Designing a minibinder against a bacterial IS200/IS605 family transposase

Target sequence: MGHSLANIYIHLIFSTKDRRPWLDDTFRPNLHAYMASVLNLKDCHLILINSIEDHVHILFRLSRTTSLADAVEDVKKSSSQWIKRQSPEHSKFAWQPGYGAFSVSESNMLAVKAYIQNQREHHRTKSFEEEFCAFLKKNHIDYDPKYLWS

Starting binder, 93 residues: GEYPFEGFGVDKGPKGKSFTIPSSLLKQLANPDASAKEAKKAYRKMAKIMKDNGVKVTLKSVLMVMSFIPYDEAMEFLKKHAKELLEVLKEFN

The site includes a helical face bearing target F128, E131 and F132, a nearby stretch around Y147, and a region around Y99, F102 and Y115. The binder meets it with its third and fourth helices and its N-terminal segment. Every structure and binding outcome here is computed, and none is measured.

Mutations always refer to the binder. Each round is compared with the parent sequence, the best design so far, which stays in place unless a variant replaces it.

Problem: Binder L63 rests on target F128, E129 and F132, while K56 grazes target S150 and P70 grazes target R19 and Y115. Is predicted binding lost with K56Q/L63T/P70E?

Solution: Yes, it declines, and no reliable pose emerges. A polar threonine may suit the aromatic patch poorly, but any of the mutations could be responsible.

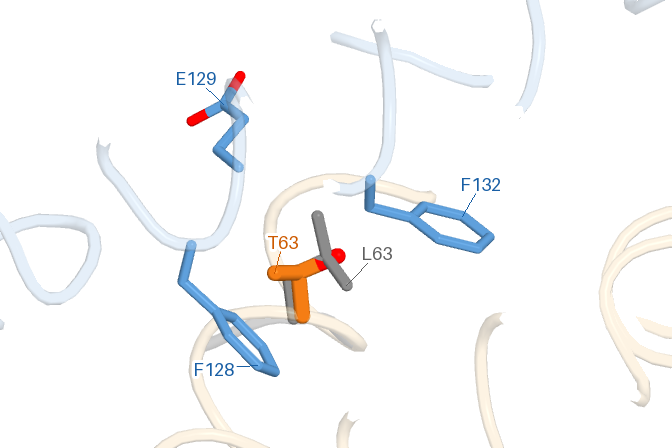
L63T is overlaid on the parent pose near target F128, E129 and F132, with the old side chain gray, the new one orange and target residues blue. The close-ups each come from a single predicted structure, whose polar contacts are dashed; some don't hold up in repeat predictions, and the text doesn't count them.

Problem: Beside L63, binder L59 touches target F132 and L148. Classify the predicted effect of L59F/L63A on binding as increased, decreased or unchanged.

Solution: Increased, and this becomes the parent sequence. F59 additionally reaches target F128 and E129, while A63 retains only F128. The smaller neighbor probably makes room for the ring, so the pair may work together.

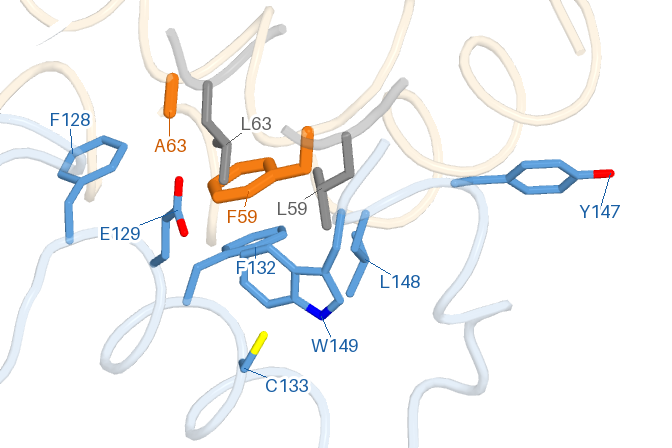
L59F/L63A is shown with target F128, E129, F132 and L148.

Problem: Binder T58 lies against target Y147 and S150, and K90 against Y147. Is modelled binding diminished in the T58V/K90A variant?

Solution: No, it is about the same, so the parent stays. V58 keeps both partners and A90 has no stable contact, suggesting that neither the hydroxyl nor the lysine is essential.

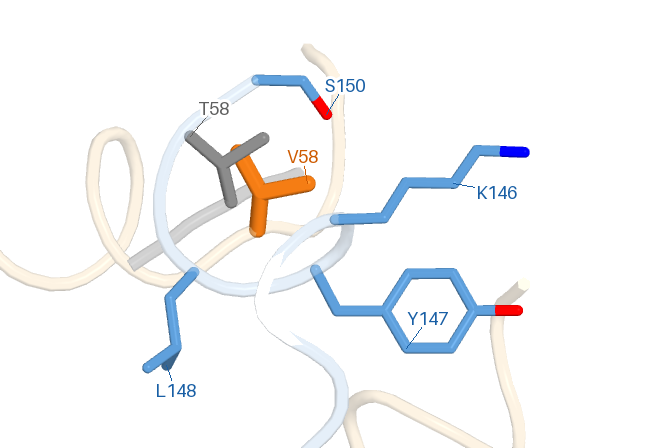
T58V is shown with target Y147 and S150.

Problem: Binder K60 sits near the like-charged target K17 and shares a backbone hydrogen bond with target L148. Binder L78 touches target F128 and F132. Is predicted binding lost with K60H/L78A?

Solution: No, it is roughly preserved, and the parent stays. H60 hydrogen-bonds to target E129, while A78 keeps only F132. Relief of charge repulsion may offset the lost packing.

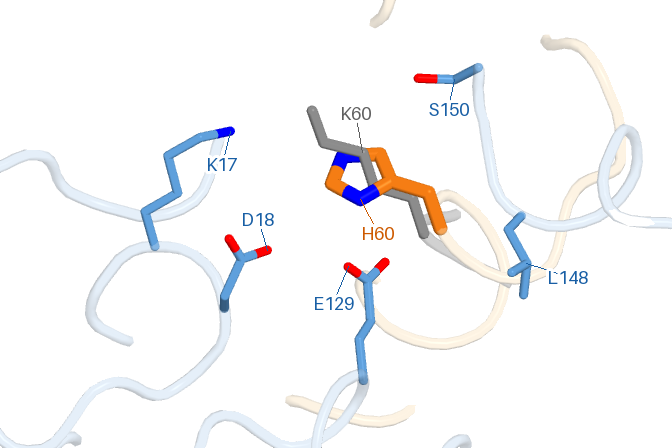
K60H is shown with target K17, E129 and L148.

Problem: Binder Y3 leans on target Y115, and E73 has no stable contact. How would you classify the predicted effect of Y3F/E73K on binding?

Solution: Greatly decreased, with no dependable pose. One mutation removes a hydroxyl and the other reverses a charge, but the parent's contacts do not explain so large a drop.

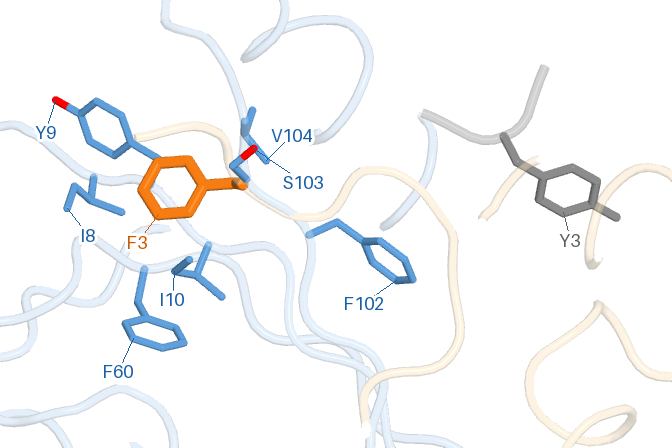
Y3F is overlaid on the parent pose near target I8, Y9, I10 and F102.

Problem: Binder F59 and M75 both touch target F128 and F132, and S67 lies against target R19. Is modelled binding diminished in the F59W/S67Q/M75N variant?

Solution: Yes, severely, and the pose is uncertain. Tryptophan and glutamine may crowd their sites, while asparagine brings a polar amide to an oily surface.

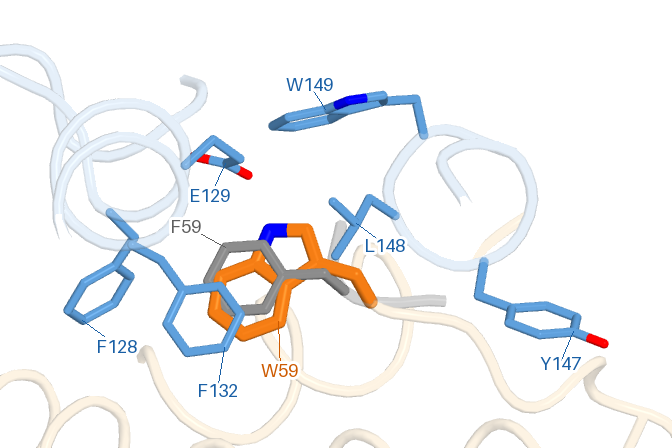
F59W is shown with target F128, F132 and L148.

Problem: Binder F8 touches target Y99, V10 brushes it, and F68 lies on target I13, Y99 and G100. Is predicted binding lost with F8Y/V10A/F68W?

Solution: Yes, it falls sharply, and no convincing pose remains. Tryptophan may be too bulky here, though the two strand mutations could also be the cause.

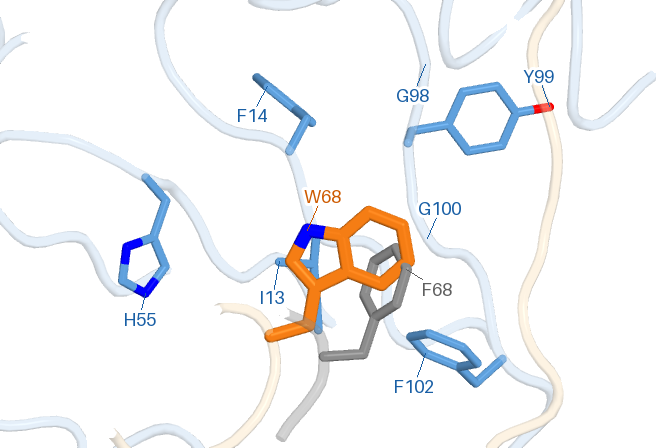
F68W is shown with target I13, Y99 and G100.

Problem: Binder G9 skims target G98, Y99 and A101, K12 has no stable contact, and F68 sits as before. Classify the predicted effect of G9A/K12S/F68Y on binding.

Solution: Increased, giving a new parent sequence. Y68 stays on target Y99 and G100, A9 and S12 make only light contact, and binder E6 gains a backbone hydrogen bond with target S103. The N-terminal segment may be better seated, but no single mutation can take the credit.

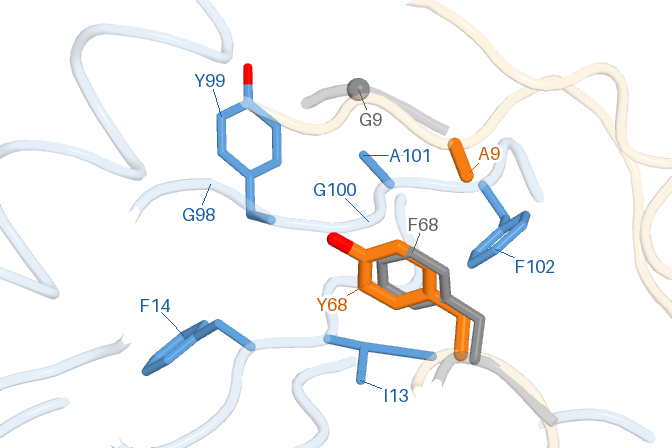
G9A/F68Y is shown with target Y99, G100 and F102.

Problem: Binder G7 grazes target S103, and A63 touches target F128. Is modelled binding diminished in the G7F/A63G variant?

Solution: Yes, greatly, with no reliable pose. Phenylalanine may not fit the loop, and glycine tends to destabilize a helix.

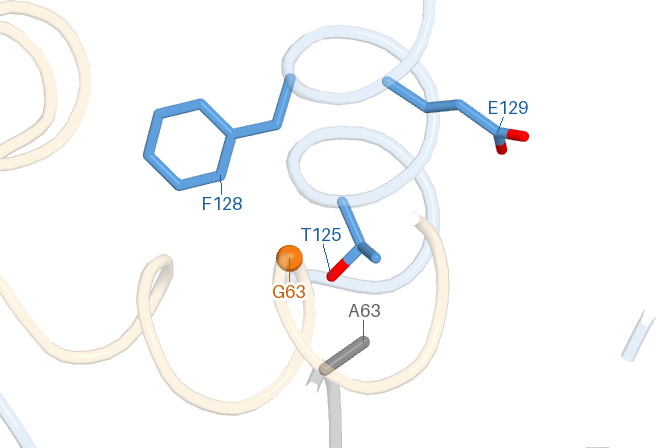
A63G is shown with target T125, F128 and E129.

Problem: Binder E6 hydrogen-bonds to target S103, S105 and N108. Binder Y71 nestles among target H122, R124, F128 and E131, hydrogen-bonding to the glutamate. Is predicted binding lost with E6W/Y71I?

Solution: Yes, it declines steeply. W6 merely rests on target S103, and I71 picks up target R19 but loses E131. The missing hydrogen bonds at both sites are a likely cause.

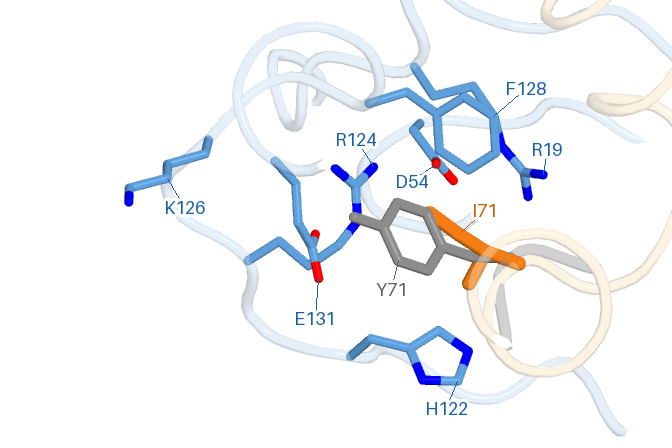
Y71I is shown with target R19, H122, R124, F128 and E131.

Problem: Binder T58 touches target Y147 and S150, and Y71 bonds to target E131. Does T58L/Y71L increase predicted binding, decrease it or leave it unchanged?

Solution: It decreases it. L58 keeps its partners, but L71 loses target E131, and binder M75 slips off target F132. This again suggests that an aliphatic side chain cannot replace the tyrosine's ring and hydroxyl.

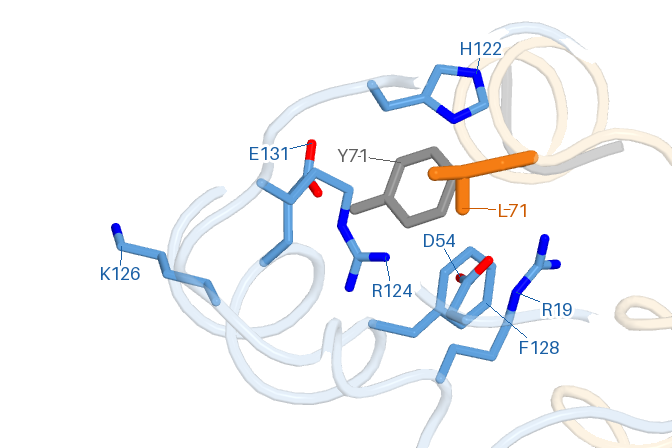
Y71L is shown with target H122, R124, F128 and E131.

Problem: Binder V10 shares a backbone hydrogen bond with target Y99, T58 touches target Y147 and S150, and A63 touches target F128. Is modelled binding diminished in the V10M/T58N/A63L variant?

Solution: Yes, it is diminished. M10 loses the backbone bond, and N58 keeps only target Y147. L63 covers target F128 and E129 while binder F59 leaves them, which suggests that the two compete for space.

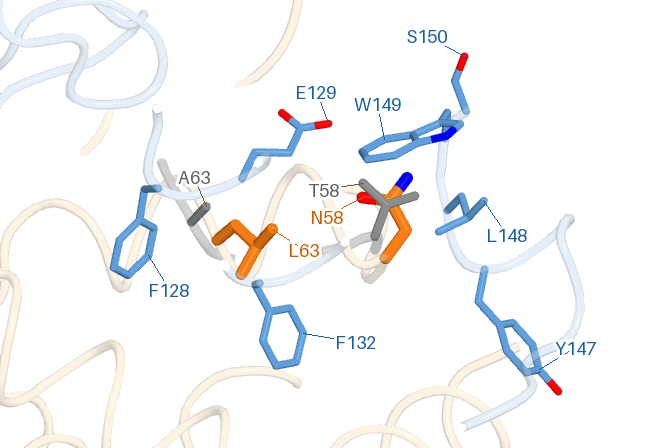
T58N/A63L is shown with target F128, E129, Y147 and S150.

Problem: Binder A36 has no stable contact, F59 spans target F128, E129, F132 and L148, and L89 touches target Y147. Is predicted binding lost with A36P/F59L/L89I?

Solution: Yes, it declines. I89 keeps its partner, but L59 gives up target F128 and E129 while gaining Y143. Leucine probably underfills the space beside binder A63, and P36 may also disturb its helix.

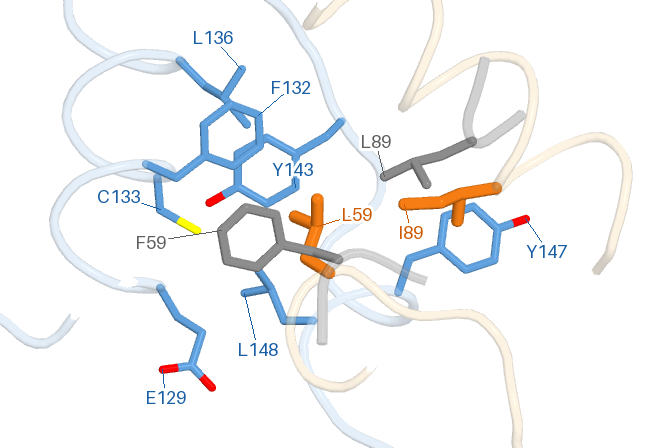
F59L/L89I is shown with target F132, Y143, Y147 and L148.

Problem: Binder E6 bonds to target S103, S105 and N108, F8 grazes target A101 and F102, and Y71 bonds to target E131. Classify the predicted effect of E6D/F8N/Y71P on binding.

Solution: Greatly decreased. The shorter D6 keeps only target N108, and N8 remains peripheral. P71 loses target R124 and E131 and shifts toward I52 and H55, perhaps distorting its helix.

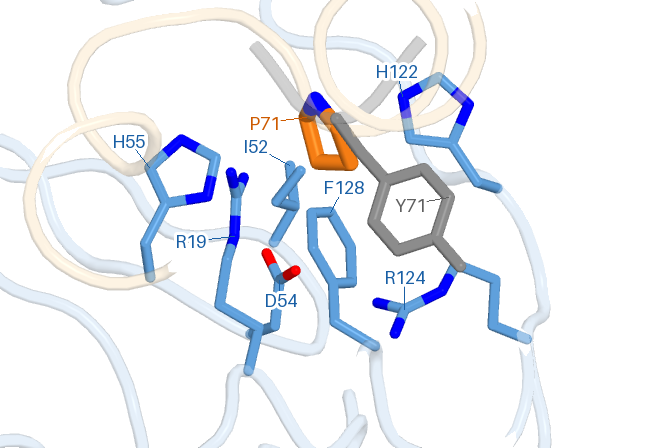
Y71P is shown with target R19, I52, H55, H122 and F128.

Problem: Binder E6 and Y71 hold the same hydrogen bonds, and A74 rests on target F128. Is modelled binding diminished in the E6R/Y71D/A74G variant?

Solution: Yes, heavily, and no trustworthy pose is found. Aspartate would put a negative charge near target E131, arginine cannot accept hydrogen bonds as glutamate does, and glycine may loosen the helix.

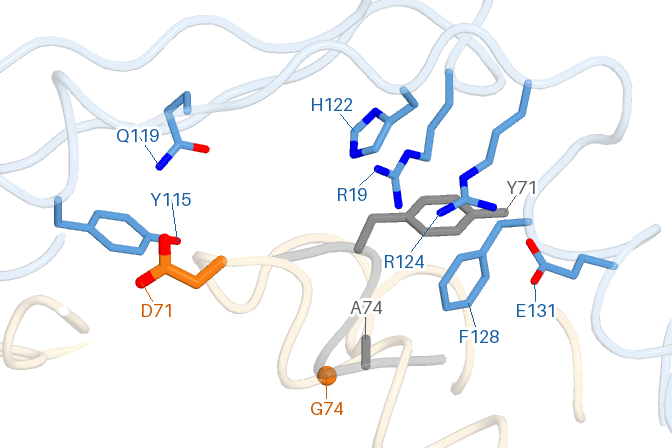
Y71D/A74G is overlaid on the parent pose near target R124, F128 and E131.

Problem: Binder Y3 touches target H11 and Y115, D11 skims target P97, G98 and Y99, and L89 touches target Y147. Is predicted binding lost with Y3L/D11L/L89F?

Solution: No, it rises greatly, and this becomes the parent sequence. L3 keeps target Y115, L11 brushes target Y99, and F89 meets target Y147. Binder P4 gains a backbone hydrogen bond to target N108. A better seated N-terminus, a removed charge or ring-to-ring packing could each help, although these modest contact changes do not fully explain the gain.

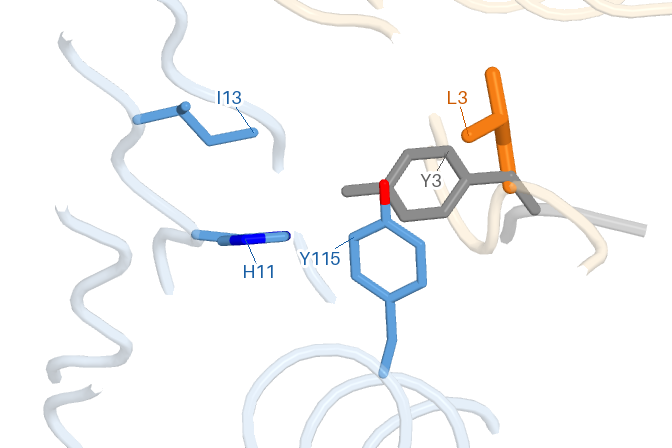
Y3L is shown with target H11, I13 and Y115.

Problem: Binder S18 has no stable contact, T58 touches target S150, and N93 touches target Y147. How would you classify the predicted effect of S18P/T58N/N93Q on binding?

Solution: Essentially unchanged, so the parent stays. N58 adds a hydrogen bond to the backbone of target S150, Q93 keeps target Y147, and P18 has no stable contact. Bonds at the target's chain end may be worth little because they compete with water.

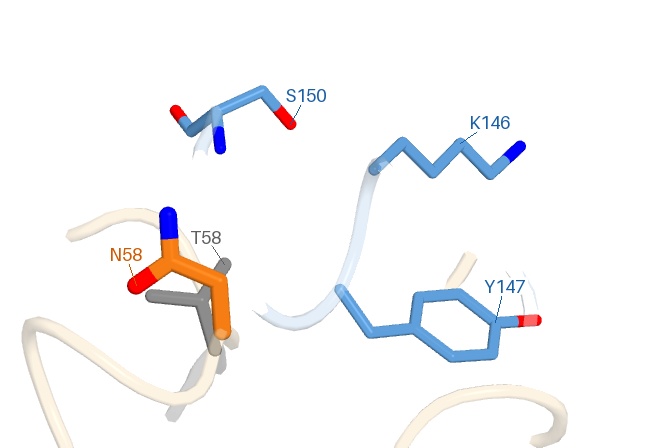
T58N is shown with target K146, Y147 and S150.

The best design carries L59F/L63A, G9A/K12S/F68Y and Y3L/D11L/L89F. It has a confidently modelled interface and is predicted to bind far better than the start.

Final binder: GELPFEGFAVLSGPKGKSFTIPSSLLKQLANPDASAKEAKKAYRKMAKIMKDNGVKVTFKSVAMVMSYIPYDEAMEFLKKHAKELLEVFKEFN

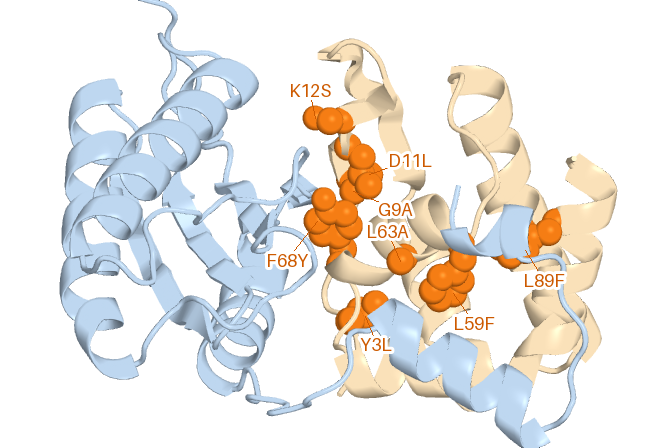
The final complex has the target in pale blue and the binder in pale orange, with side chains that differ from the start as orange spheres.

Because the mutations come in groups, the lessons for single positions are inferences. The predictions favor hydrophobic cover over target F128 and F132, supplied by binder F59, M75 and L78, with a small alanine at 63 leaving room for the ring. They favor tyrosine at binder 71, lying among target H122, R124 and F128 and hydrogen-bonding to E131, and glutamate at binder 6, reaching target S105 and N108. The best design also sets binder L3 against target Y115, Y68 against target Y99 and G100, and F89 against target Y147. Binder 58 appears tolerant.

The predictions disfavor variants that replace binder Y71 or E6, put tryptophan at 59 or 68, pair F59 with leucine at 63, or introduce glycine into the contacting helices.